The target is 3-dehydroquinate dehydratase from Notoacmeibacter: MKLAVVSSPVPGQVNAVLSNVALYLEQRSWRLAGLVQSDVDRPDRRHADMHVRVLPNGETFRISQDLGSNSRGCRLDTASLEAAVGIVTEAMSGDIDLLIVNKFGKQEAQGGGFHALIGEAVLRGIPVLTAVNNLNRAAFDDFSGGLAHELPAVEEDILGWLSKSRVGRAA

The starting design is a minibinder of 79 residues: MDKKDAKKELEKILEEMITGGIDPKEGLKKLKEAYGVSPDEMRLIYSFMAEKFKKLNKKHGTKYNLAELKKVIEEIIKE

Structure prediction before any mutation:
């Protein structure tokens, strides 16, 4: 099965490494679909200003729009997530080398968000690279049946797995 | 079958199930055979199938039971 999950106890490390992997692969003409998350640090802003980049076209959605100083929980609002899912759904109609889902989060744990697109990628034999935190780990393990390849948040390890998945697992 | 066409064929089979053209067990067996999907992979594609079923139910005004779909998938996984 061509499914890998990245985890790290260090906040932000997974987002950074997935974004760097996406940039690296784009430079090598890989046809990517999915979502990566980046934090946009601005000198005059609070740390709640977060963005996602939709692949392949690189459209950016702001996910911090609804964050008050005491607001927790929603890192990506539902409308923004649905818009990203729609764009990626259309991109998946073409030839795709890799689906990147930046986080198997609360929406995916409930069967929403990118959950169905991961299923489509598996059906078509497209490799999937995703990430999970401790809160959603049990749901991810149930979803994957424990068969996902575990990866550290280390670019070389991730690229090594992707190289093997593309060459050794034609689909 | 060309895996690029997998999505279209899945949608066709699901629509036939909704409209009463084939029973769920036969439809899911066709998908398994056509795509070479392993039993463990059937679990992963369930949410994709369920999402399509919800849209097709709305389109056709049907109330096909998604719990029955999951039950049939679990039976196929045991085989």

The site is built around a helical stretch of the target running from H115 to R124, with F143, S144, L147 and the N-terminal M1 nearby. Every structure and binding outcome described here is computed, not measured. All substitutions are in the binder, and each step is compared with the working design, the best so far. At the outset this is the starting sequence, which has no reliably predicted position on the target.

The first step combines Y35K and R43W. Bearing these substitutions, the binder is predicted to bind the target less strongly. Helix 2 trades an aromatic ring for a positive charge, and helix 3 does the reverse. Neither sequence docks convincingly, so no contact explains the decline, and the starting design stays.

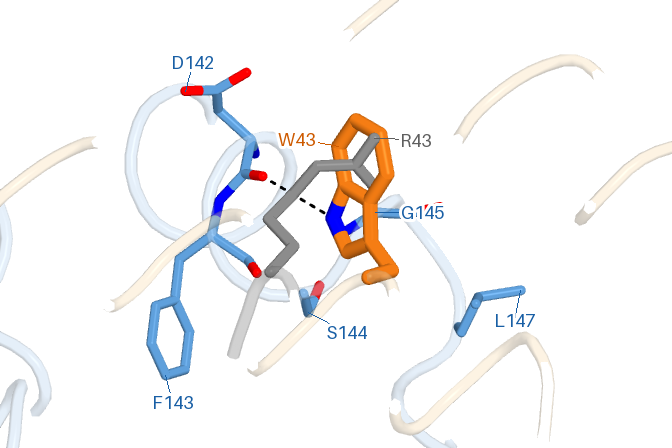
R43W near the target's D142, F143 and L147, with the old side chain gray, the new one orange and target residues blue. Throughout, dashed lines are the polar contacts of just the one model drawn; some don't hold up in repeat predictions, and the text doesn't count them.

When R43H and L44F are introduced, the predicted complex is weaker. These neighbors in helix 3 both acquire rings, but the binder still finds no settled position and the cause remains open. The pair is dropped.

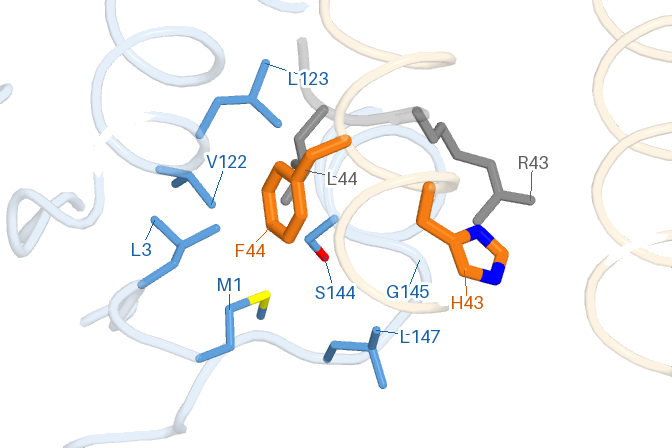
L44F and R43H with the target's M1, V122, L123 and L147.

With V37A and L44A, predicted binding suffers. Both substitutions trim hydrophobic side chains, one in a loop and one in helix 3. Less nonpolar surface is available to bury, although without a dependable pose that explanation is conjecture. Neither is kept.

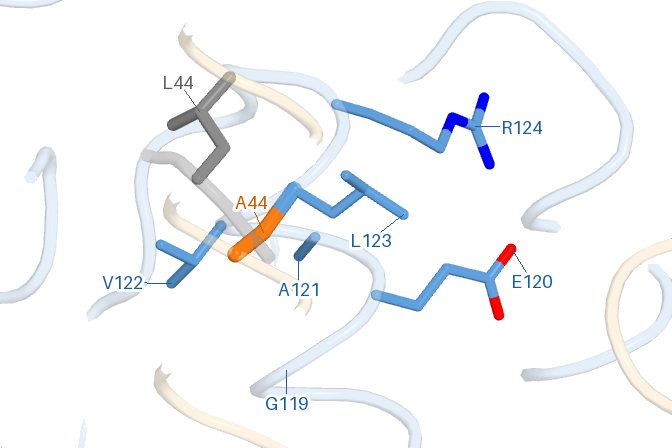
L44A beside the target's G119 to R124, with the old binder laid onto the new pose.

Relative to the working design, the pair L44I and I45S is expected to bind better. Helix 3 now takes up a defined position. I44 rests against the target's M1, V122, F143 and S144, a largely nonpolar group well suited to a branched hydrocarbon. S45 lies against the target's G119 and L123, where a small side chain may let the helices approach closely. The two share the credit, and both enter the working design.

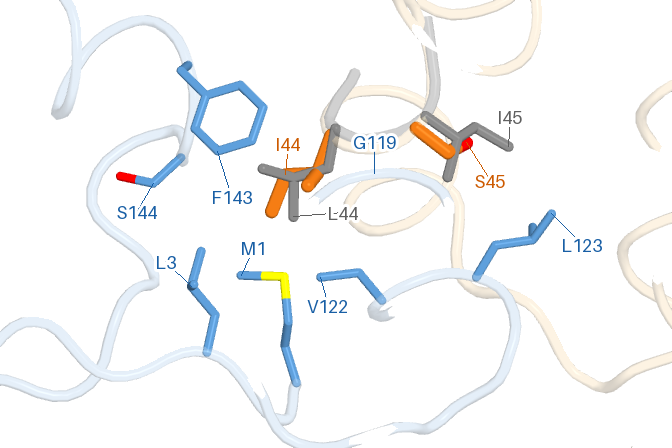
L44I and I45S among the target's M1, G119, V122, L123 and F143.

Once K7L and F48P are introduced, the binder becomes a much weaker one in the prediction and loses its defined pose. K7, in helix 1, only grazes the target's E120, whereas F48, in helix 3, covers the target's A116, E120 and L123. Proline removes that ring and tends to disrupt a helix, making it the likelier cause. Both are discarded.

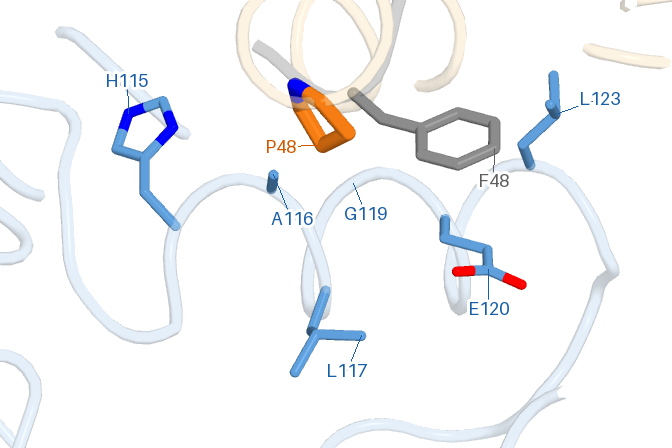
F48P near the target's A116, E120 and L123, with the variant laid onto the earlier pose.

Following K3R and F48E, predicted binding is greatly reduced. K3, in helix 1, had leaned on the target's R169, but the variant has no trustworthy placement. Glutamate at 48 would replace a broad ring with a negative charge beside the target's E120, plausibly adding repulsion to lost packing. The working design is unchanged.

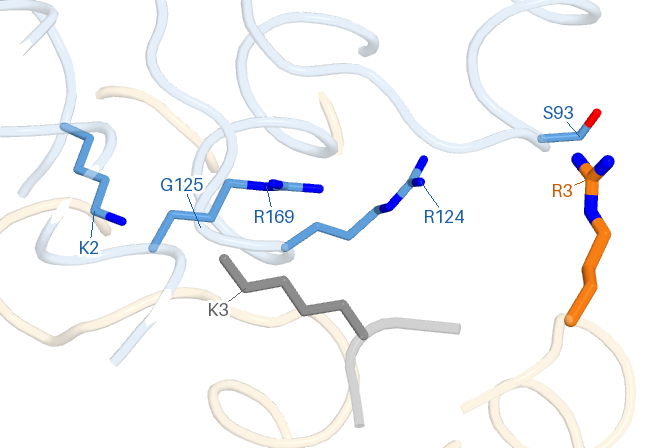
K3R near the target's R124, G125 and R169, with the variant laid onto the earlier pose.

Bearing K3R and F48Y, the binder is predicted to bind more strongly. R3 hydrogen-bonds to the backbone of the target's V122 and L123 and lies along R124. Arginine suits such a helix end, where carbonyl oxygens are often free to accept hydrogen bonds. Y48 retains the ring contacts with the target's A116, E120 and L123, and the binder's R43 gains a hydrogen bond to the backbone of the target's D142.

This variant differs from the preceding one only at 48, so tyrosine is clearly favored over glutamate there. Whether it surpasses phenylalanine is unresolved, because K3R accompanies it. Both substitutions are carried forward.

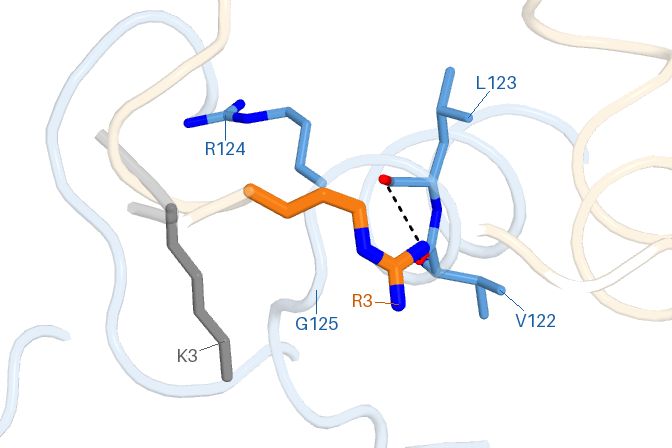
K3R beside the target's V122, L123 and R124, with the old binder laid onto the new pose.

When R3Y and Y48H are introduced, the modelled complex is far weaker and no longer holds a reliable arrangement. Tyrosine cannot reproduce arginine's spread of hydrogen-bond donors, and histidine offers a smaller, more polar ring to the target's A116 and L123. Either loss could matter, and the pair is rejected.

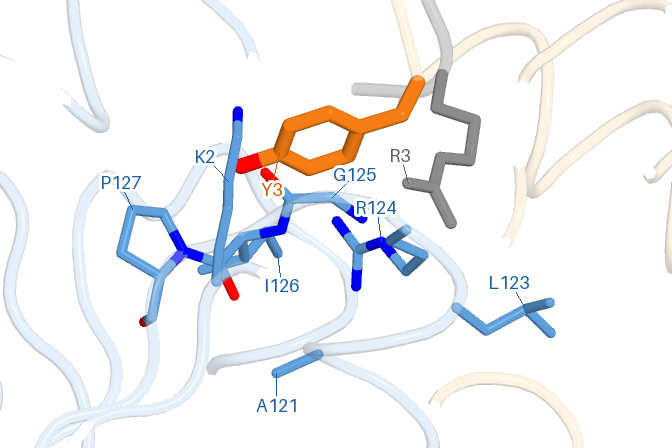
R3Y near the target's L123, R124 and G125, with the variant laid onto the earlier pose.

With E41I and M49K, both in helix 3, predicted binding suffers severely and the docking becomes uncertain. E41 had lain against the target's M1 and V122, while M49 only brushed its L123. Isoleucine might seem a good match for those nonpolar partners, but it removes a charge as lysine adds one near the interface. The contacts do not single out a cause, and neither is retained.

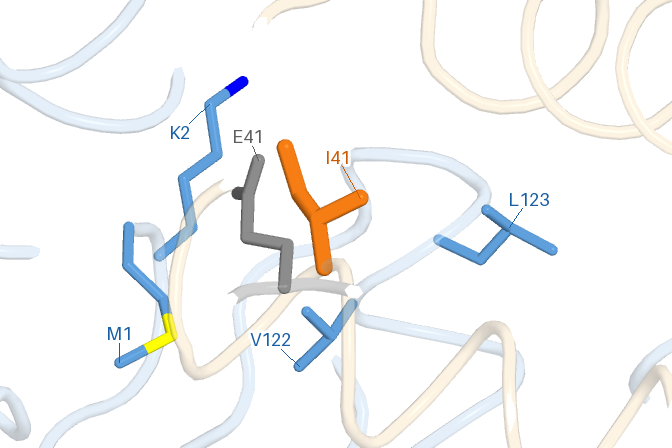
E41I near the target's M1 and V122, with the variant laid onto the earlier pose.

Relative to the working design, the pair K7T and K58A is expected to bind far better. K7 had held its positive charge close to the target's R124. The short, neutral T7 fits against both L123 and R124, and the binder's R3 now also packs against L123, although R43 loses a hydrogen bond to the backbone of the target's F143. Position 58, in helix 3, makes no lasting target contact with either side chain. Relief of repulsion at 7 is thus the natural inference, though it is not tested alone. Both join the working design.

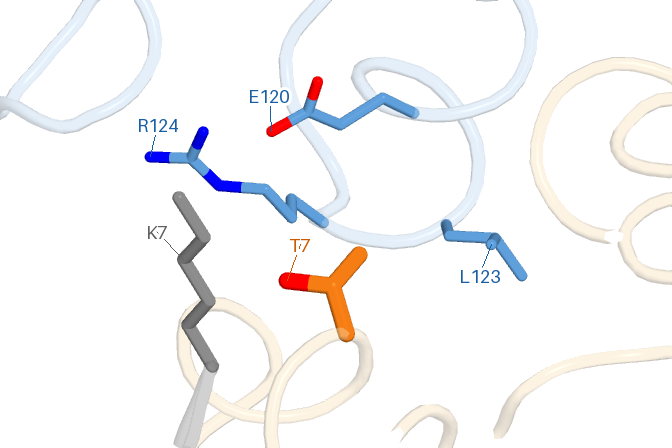
K7T with the target's E120, L123 and R124, the old binder laid onto the new pose.

Once R3Q and K4V are introduced into helix 1, the binder is predicted to become much weaker. Q3 gives up the hydrogen bonds to the target's V122 and L123, bonding instead to the backbone of I96 and touching I126. V4 meets the target's G94, where K4 had skimmed R124. The binder's T7 leaves L123 and hydrogen-bonds to the target's R124, its L10 reaches L123, and its E41 forms a salt bridge with the target's R169. These additions apparently cannot replace the original grip on the helix end, and the variant is set aside.

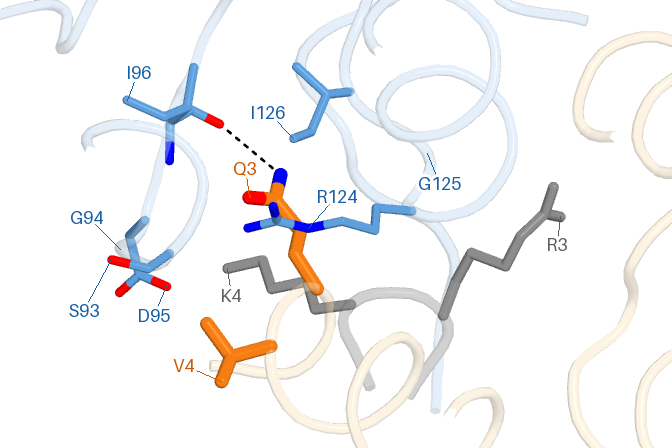
R3Q and K4V near the target's G94, I96 and I126, with the old binder laid onto the new pose.

Following S47V and I76L, predicted binding is reduced. S47, in helix 3, hydrogen-bonds to the target's H115 and sits against H115 and A116. Valine has no hydroxyl and keeps only the packing on H115. The pose shifts, drawing the binder's R3 off the target's V122 and L123 while its T7, L10 and Y35 make new contacts with R124. Position 76, in helix 4, stays clear of the target, so the serine is the more probable loss. The working design stands.

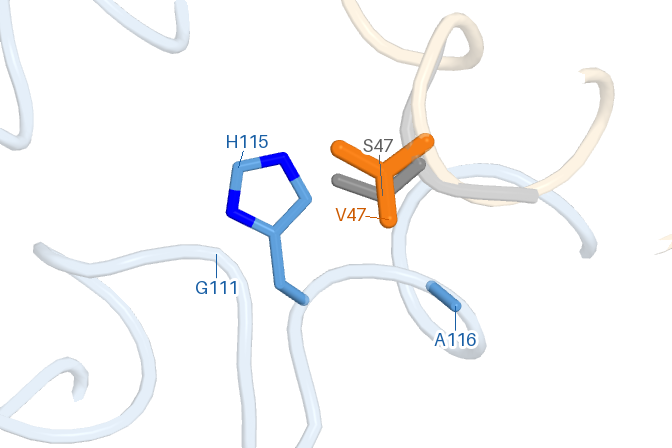
S47V with the target's G111, H115 and A116.

Bearing R3Q and E41R, the binder is predicted to bind much less strongly, with no dependable pose. Glutamine again removes the arginine that reaches the target's V122 and L123 backbone, while position 41 reverses its charge beside the target's M1 and V122. Their effects cannot be separated, and both are dropped.

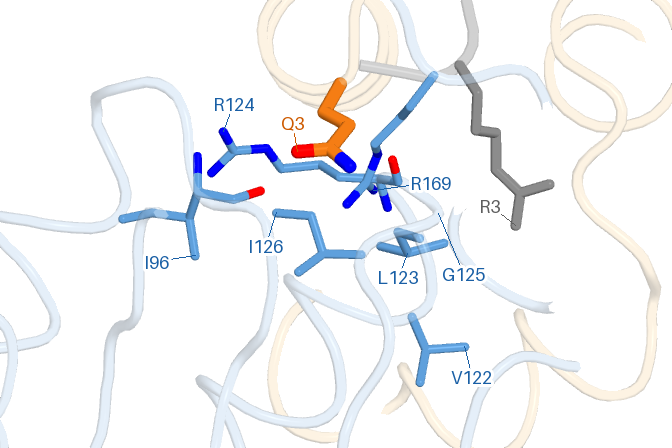
R3Q near the target's V122, L123 and R124, with the variant laid onto the earlier pose.

When D2T and R43K are introduced, the computed complex is far weaker. Neither D2, in the N-terminal loop, nor R43 has a steady partner on the target in the working design. T2 has none either, K43 merely grazes the target's D142 and G145, and the binder's S47 loses contact with the target's A116. These small changes do not account for so large a decline. The pair is not kept.

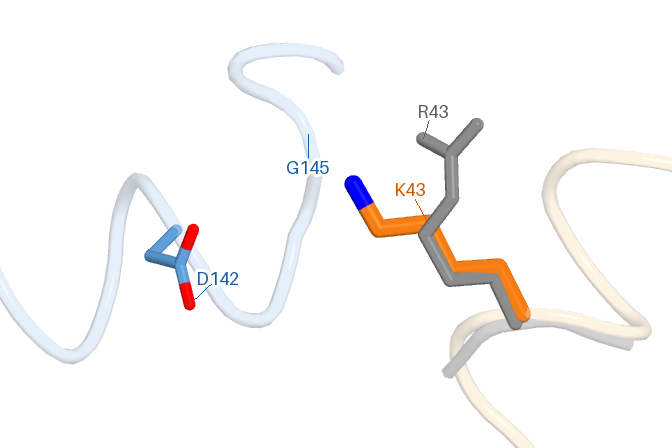
R43K with the target's D142 and G145.

With T7E and S45I, predicted binding suffers greatly. Glutamate might be expected to pair with the target's R124, yet E7 makes no lasting contact, and the packing of both T7 and R3 against the target's L123 is lost. I45 adds the target's V122 to its contacts with G119 and L123, but its bulk may hinder close approach. The working design keeps threonine and serine.

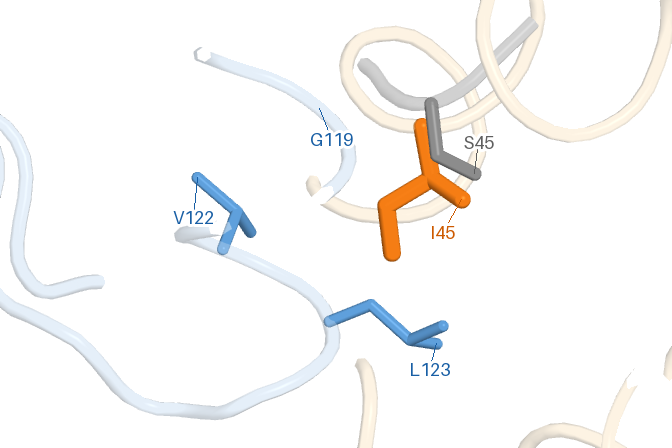
S45I against the target's G119, V122 and L123.

Relative to the working design, the pair R3H and S45G is expected to bind far worse. The shorter H3 leaves the target's V122 and L123, hydrogen-bonding to the backbone of G125 and resting on G125 and I126. G45 scarcely reaches the target's G119 and L123, and glycine may also loosen helix 3. The binder's T7 and S47 lose their packing on the target's L123 and H115, respectively. Both substitutions are rejected.

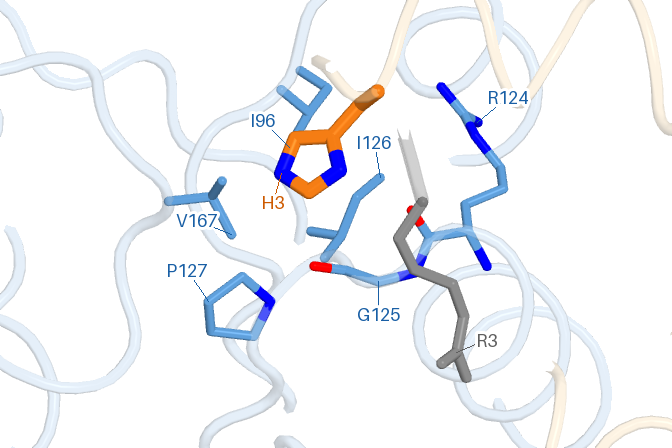
R3H near the target's G125 and I126, with the old binder laid onto the new pose.

The best design overall carries K3R, K7T, L44I, I45S, F48Y and K58A. It has a confidently modelled interface and is predicted to bind far better than the start: MDRKDATKELEKILEEMITGGIDPKEGLKKLKEAYGVSPDEMRISYSYMAEKFKKLNAKHGTKYNLAELKKVIEEIIKE

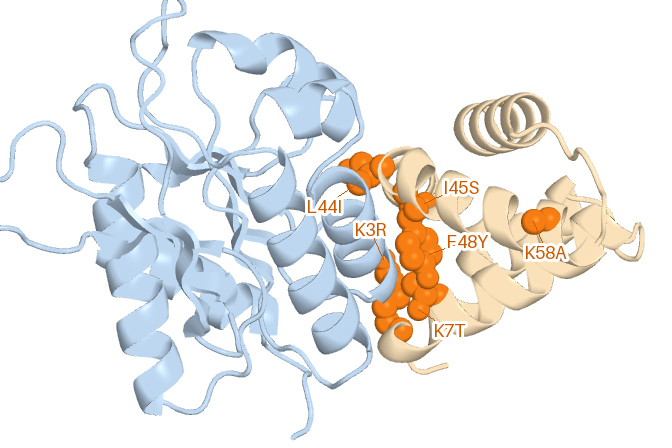
The final complex, with the target pale blue, the binder pale orange and side chains that differ from the start as orange spheres.

The predictions favor a binder that lays helix 3 along the target's helical stretch and holds its end with helix 1, though paired substitutions leave individual contributions uncertain. Helix 3 offers a branched hydrophobe at 44 for the target's M1, V122 and F143, a small serine at 45 facing G119, a hydroxyl at 47 for H115, and a large aromatic ring at 48 across A116, E120 and L123. The binder's D40 and E41 border this patch, against the target's L147 and its M1 and V122, respectively. Helix 1 supplies arginine at 3 for the backbone of the target's V122 and L123, and a compact, neutral threonine at 7 against L123 and R124.

The predictions disfavor variants that give up R3 or E41, carry a charge at 7, put proline, glutamate or histidine at 48, lose the hydroxyl at 47, or replace S45 with isoleucine or glycine. Even the conservative-looking pair D2T and R43K is best avoided, and contacts gained elsewhere have not made up for a loosened hold around the target's L123.